The target is a nucleotide pyrophosphohydrolase from Gammaproteobacteria.

Target sequence: MSYCCPTCGHPTLEAVSDKQFVCTECQFTFFQNVAAAVMVAICYQSELLVATRAHDPGKGMWDLPGGFVDPDESLEEAVVRELREELGIVISGARYVFSNSNTYLYKGIEYKTCDAFFIVDLDEKPLMQAQDDVAAIEWVKLDEVDPDKFAFGSAKKALLELKRKGR

Starting minibinder: NKNMRIMKSYKKRYKKIKKKAKELGVSDEKIDSMKQFYVLMLPQELGGFLKGKSIEDVAEKYEKFLDSDN

All structures and binding outcomes here are computed predictions, not experimental measurements.

Round 1 tries Y38L+L46A, which is predicted to bind worse than the starting design, the initial reference. Binder Tyr38, on helix 2, lies against target Pro6 and hydrogen-bonds to its backbone, whereas leucine only grazes it. Binder position 46 has no lasting contact either way. Elsewhere, binder Gln44 loses its contact with target Phe30 and its bond to the Asn33 backbone, so the cost may extend along the helix.

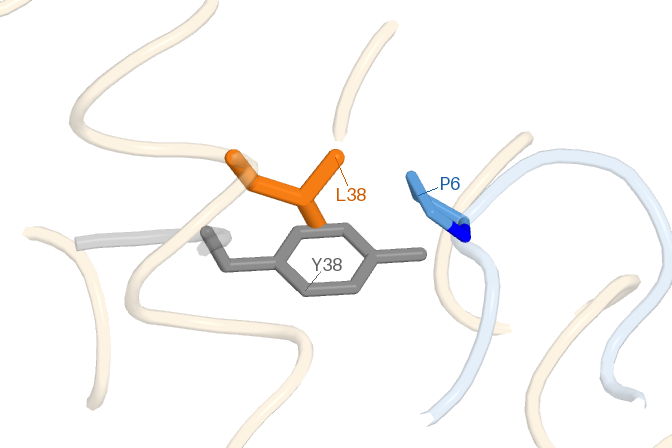
Y38L beside target Pro6, with the old side chain in gray, the new one in orange and the target in blue. The close-ups each come from a single predicted structure, whose polar contacts are dashed; a bond that most other predictions lack is treated as absent in the text.

In round 2, I17E+K51R ranks lower than the reference. Binder Lys51, in a loop, forms salt bridges with target Glu82 and Glu85; arginine keeps the charge but loses the bridges and only brushes target Asp70. On helix 1, Glu17 still meets target Pro6 and Thr7, but puts a charge where a hydrophobic side chain sat. Either change could be responsible.

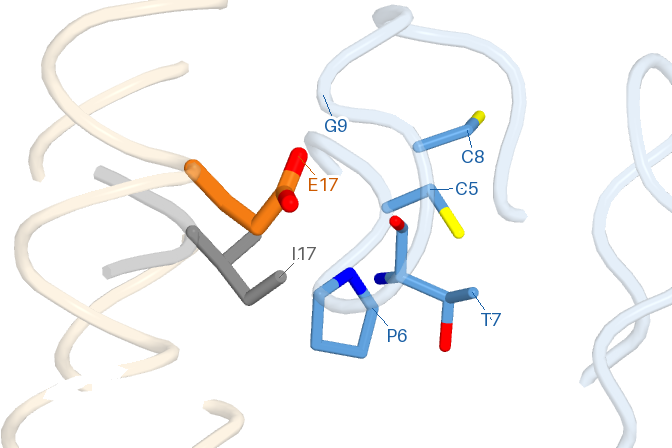
I17E with target Cys5, Pro6, Thr7, Cys8 and Gly9.

A21D+E45Q, in round 3, is predicted to destabilize the complex. Binder Ala21 fits against target Gly9, while aspartate hardly engages it, and its neighbors Ile17, Leu24 and Val26 lose contacts with target Pro6, His10 and Pro11 respectively. A larger, charged residue may keep helix 1 from settling on this target loop. Binder Gln45 adds only a faint touch on target Phe30.

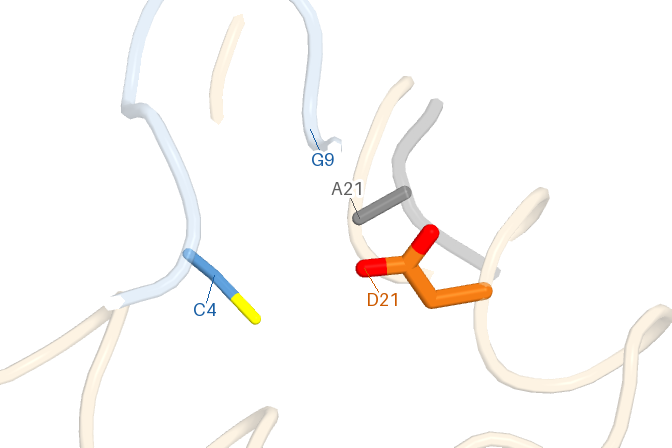
A21D with target Cys4 and Gly9.

Round 4 introduces M34L+F37M, which is predicted to bind better and becomes the reference. Both positions are on helix 2. Leu34 keeps the methionine's contacts with target Cys4 and Pro6. Met37 retains target Tyr3, Leu13 and Phe21 but gives up the ring's contacts with Pro6, Phe30 and Ile109. Meanwhile, binder Ser33 gains target Tyr3 and a hydrogen bond to the Cys4 backbone, and binder Leu40 reaches target Phe21. A flexible methionine may let the helix seat more closely, though neither mutation is tested alone.

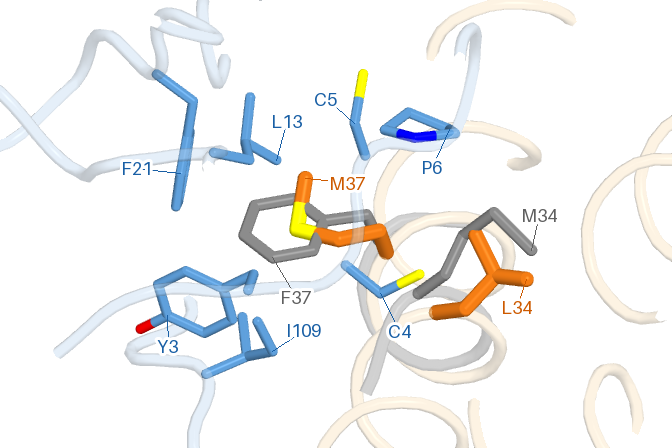
M34L+F37M among target Tyr3, Cys4, Pro6, Leu13, Phe21 and Ile109.

With Y38T+K53G, round 5 comes out far behind in the prediction. Threonine loses the tyrosine's hold on target Pro6 altogether. In the binder loop, Lys53 pairs with target Glu86 and hydrogen-bonds to the Leu64 backbone; glycine, lacking a side chain, merely skims target Asp133. Weakening separate parts of the interface at once probably explains the size of the drop.

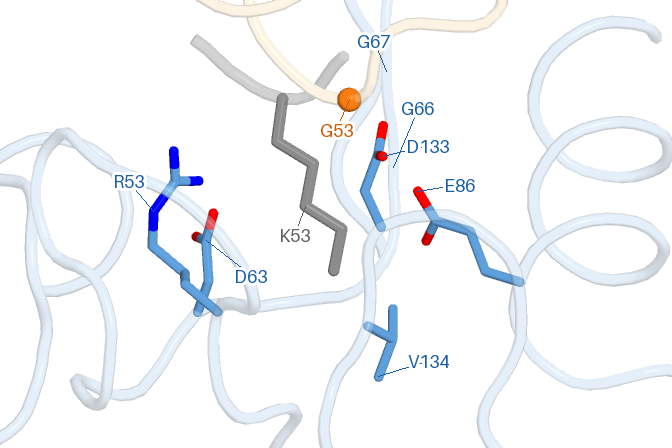
K53G with target Arg53, Asp63, Gly66, Glu86 and Asp133.

Round 6 tests Q36R+E60K, and the variant ranks far lower. In the reference, binder Gln36 rests against target Lys107 and Ile109, and binder Glu60 lightly touches target Pro57 and Tyr106. The variant cannot be placed reliably on the target, so its contacts are unknown. Repulsion from added positive charge near target Lys107 is one possible cause.

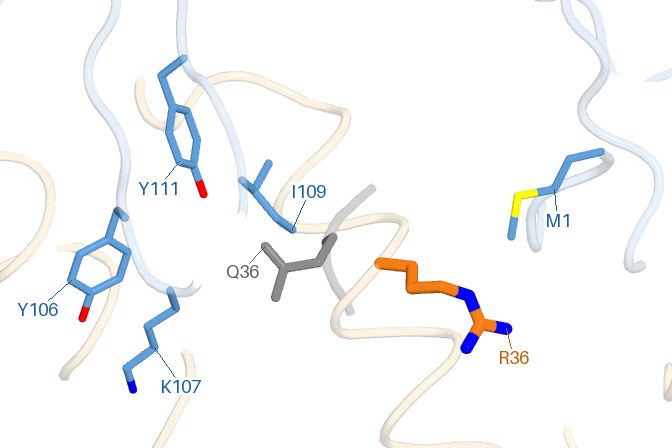
Q36R with target Met1, Tyr106, Lys107, Ile109 and Tyr111.

In round 7, E56F+A59L is predicted to bind much more weakly. On helix 3, binder Glu56 lies against target Pro57 and Tyr106, and binder Ala59 meets the same tyrosine. Both replacements are bulkier and might crowd that ring, but the modelled complex is too uncertain to show this.

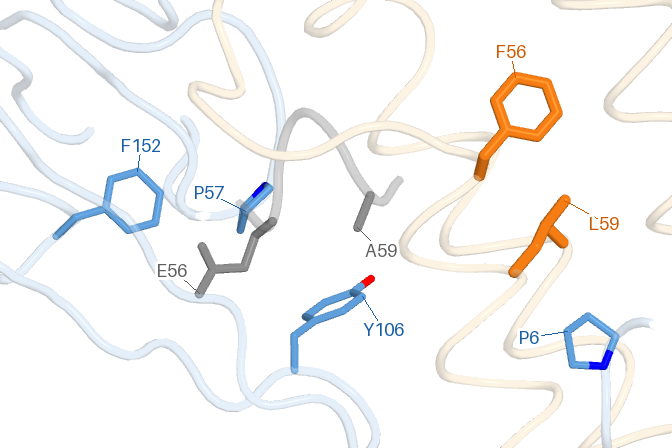
E56F+A59L laid onto the reference pose, with target Pro6, Pro57, Tyr106 and Phe152.

A21L+S54A, the pair in round 8, is predicted to destabilize the complex greatly. The reference has binder Ala21 against target Gly9 and binder Ser54 against target Phe152, while the variant finds no dependable position. Leucine may be too large for the space beside Gly9, which would agree with round 3, although losing the serine hydroxyl could also matter.

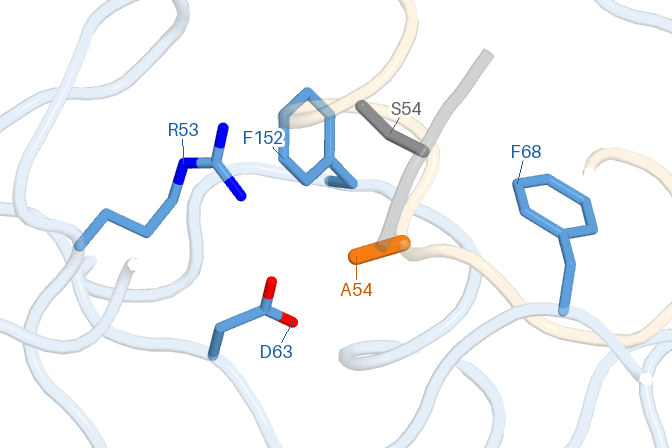
S54A laid onto the reference pose, with target Arg53, Asp63, Phe68 and Phe152.

Round 9 brings L24R+P43F, which comes out ahead in the prediction and is carried forward as the reference. Binder Pro43 makes no stable contact, whereas Phe43 nestles against target Ala35, Phe68 and Tyr111. An aromatic ring suits this hydrophobic patch, and removing a proline may also steady helix 2. Binder Arg24 keeps the leucine's contact with target His10 and hydrogen-bonds to the Cys8 backbone. Binder Lys20 lets go of Cys8 at the same time, so that bond looks more like an exchange than an addition.

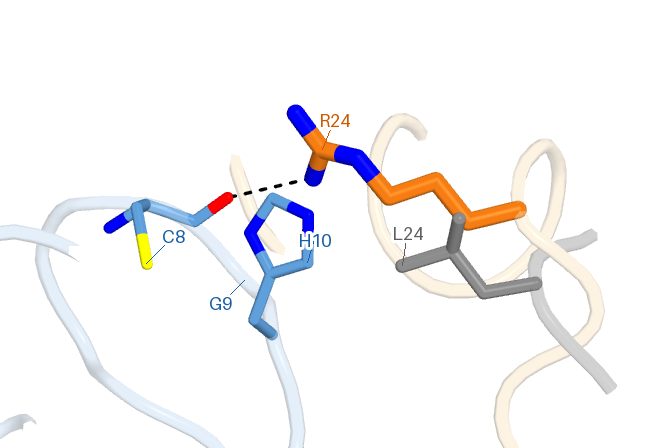
L24R with target Cys8, Gly9 and His10.

In round 10, G52K+D57S ranks about level with the reference and is not kept. Lys52 forms a salt bridge with target Asp133, which the binder's loop glycine scarcely reached. Ser57 removes the binder aspartate's like-charge approach to Asp133, but also its salt bridge with target Arg53. The gains and losses may cancel.

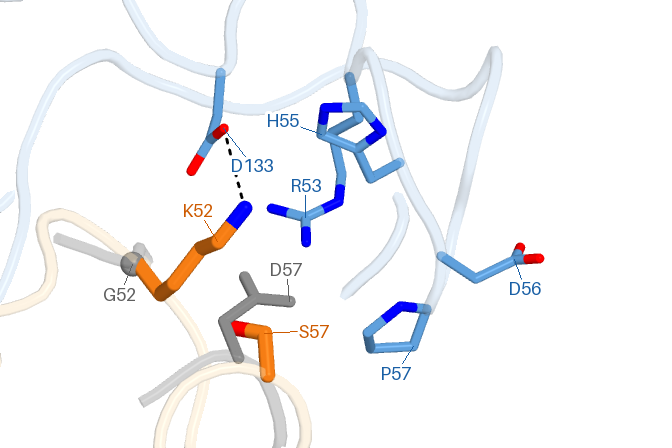
G52K+D57S with target Arg53, His55, Asp56, Pro57 and Asp133.

Round 11 combines L40E+D57S and is predicted to bind worse. Binder Leu40 sits among target Phe21, Phe30, Gln32, Ile109 and Tyr111. Glutamate adds a hydrogen bond to Gln32 but loses Phe21 and Ile109, and binder Ser57 again gives up the bridge to target Arg53. Since D57S was also in the neutral round 10, a charge in this mostly hydrophobic pocket is the likelier cause.

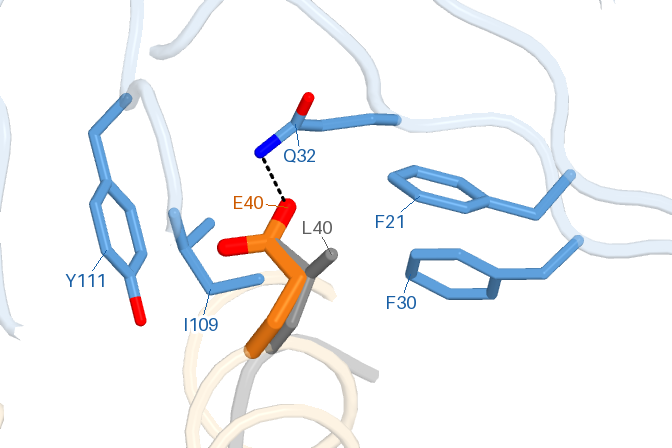
L40E among target Phe21, Phe30, Gln32, Ile109 and Tyr111.

Y38H+I55V leaves predicted binding essentially unchanged in round 12, and the reference stands. Binder His38 stays against target Pro6 without the tyrosine's hydrogen bond. Taken with the leucine and threonine variants, this suggests that a ring on the proline matters more than the bond. On helix 3, Val55 keeps target Tyr104 and Tyr111 but loses the isoleucine's reach to Phe68 and Tyr106, apparently at little cost.

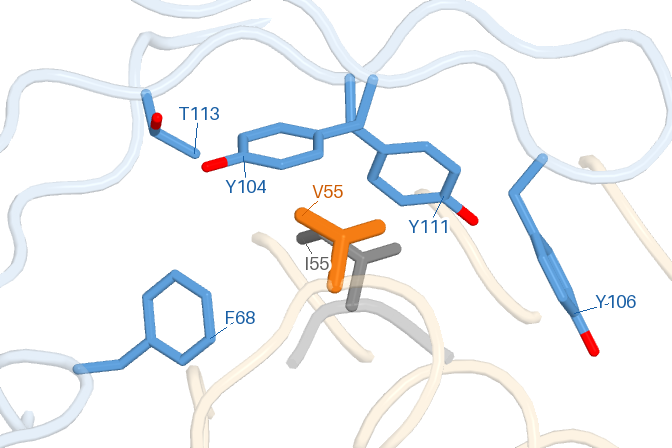
I55V with target Phe68, Tyr104, Tyr106, Tyr111 and Thr113.

Round 13 tries R24L+S54T, which ranks about the same and is not adopted. With Leu24 restored, the contact with target His10 remains, and binder Lys20 resumes its bond to the target's Cys8 backbone. Binder Thr54 leans on target Phe152 where the serine met Pro57. That Arg24 can go so cheaply points to Phe43 as the main source of the round 9 gain, though S54T prevents a clean comparison.

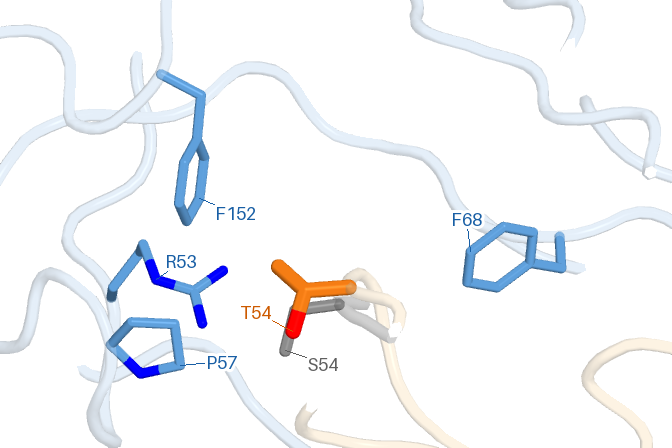
S54T with target Arg53, Pro57, Phe68 and Phe152.

In round 14, S33Y+G52F comes out behind in the prediction. Binder Tyr33 keeps target Tyr3 and reaches Gly108, but loses the serine's bond to the Cys4 backbone. Binder Met37 and Leu40 also slip off target Tyr3 and Phe21 respectively, so the larger ring may displace helix 2. Binder Phe52 only grazes target Phe68, much as the glycine did.

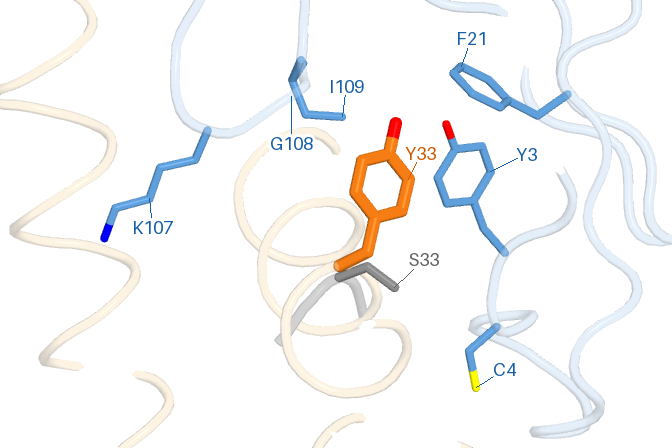
S33Y with target Tyr3, Cys4, Phe21, Lys107, Gly108 and Ile109.

The round 15 variant, L34S+K53Y, is predicted to bind more weakly. Binder Ser34 gains target Tyr3 and a bond to the Cys4 backbone, but drops the leucine's hydrophobic contact with Pro6. Binder Tyr53 rests against target Arg53 and Asp133, giving up the lysine's salt bridges to Asp63 and Glu86 and its bond to the Leu64 backbone. As in round 5, this acidic site seems to prefer a positive charge, although the partner mutation may share the blame.

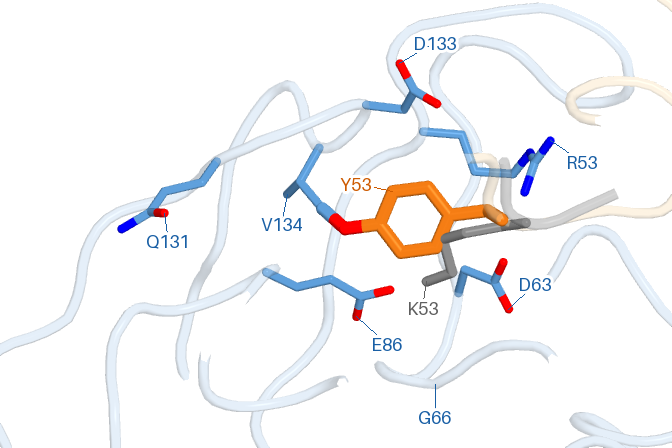
K53Y with target Arg53, Asp63, Gly66, Glu86 and Asp133.

Round 16 tests K30E+D57N, with no appreciable change in predicted binding, so the reference stays. Binder Glu30 remains against target Pro11 but loses the lysine's hydrogen bonds to Ser2. Binder Asn57 replaces the salt bridge to target Arg53 with a hydrogen bond, adds another to the target's Asp56 backbone and no longer brings a negative charge near Asp133. These exchanges appear to balance.

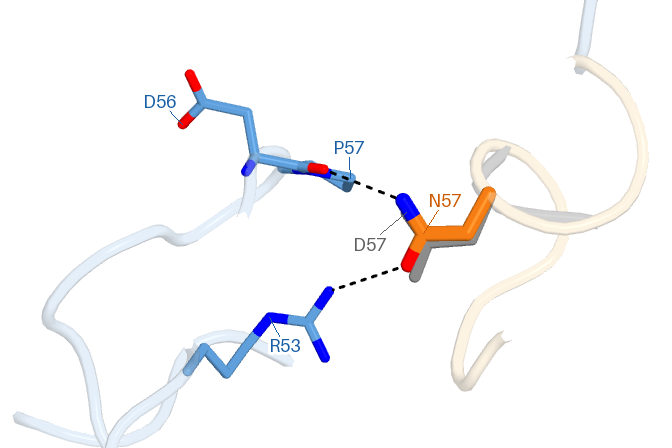
D57N with target Arg53, Asp56 and Pro57.

The best design overall is the round 9 reference, carrying L24R+M34L+F37M+P43F. It ranks far higher than the starting design, and its interface is predicted with confidence.

Final sequence: NKNMRIMKSYKKRYKKIKKKAKERGVSDEKIDSLKQMYVLMLFQELGGFLKGKSIEDVAEKYEKFLDSDN

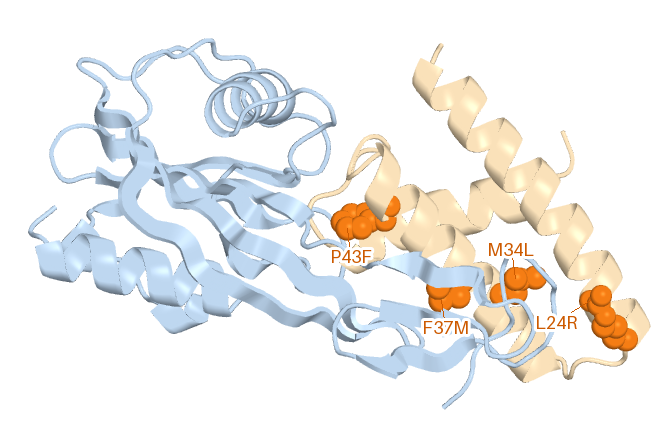
The final complex, with the target in pale blue, the binder in pale orange and the side chains that differ from the start as orange spheres.

The predictions favor a binder whose helix 2 presents a mostly hydrophobic face. Leu34 and a ring at position 38, tyrosine or histidine, cover target Pro6. Met37 meets target Tyr3, Leu13 and Phe21, Leu40 fills the pocket around target Phe30, and Phe43 extends the face to target Ala35, Phe68 and Tyr111. Polar Ser33 and Gln44 flank these residues with hydrogen bonds to the target backbone.

Around that core, the predictions favor a small Ala21 against target Gly9 and loop lysines at binder positions 51 and 53, facing the target's acidic Asp63, Glu85, Glu86 and Asp132. On helix 3, isoleucine or valine at 55 suits target Tyr104 and Tyr111, while Glu56 and Ala59 lie against target Tyr106. Binder positions 24, 30 and 57 appear more tolerant.

Because the mutations come in pairs, individual preferences remain inferences. With that caution, the predictions favor avoiding bulk at binder positions 21, 33, 56 and 59, a negative charge at 40, added positive charge at 36 and 60, and the loss of the ring at 38 or of the lysines at 51 and 53.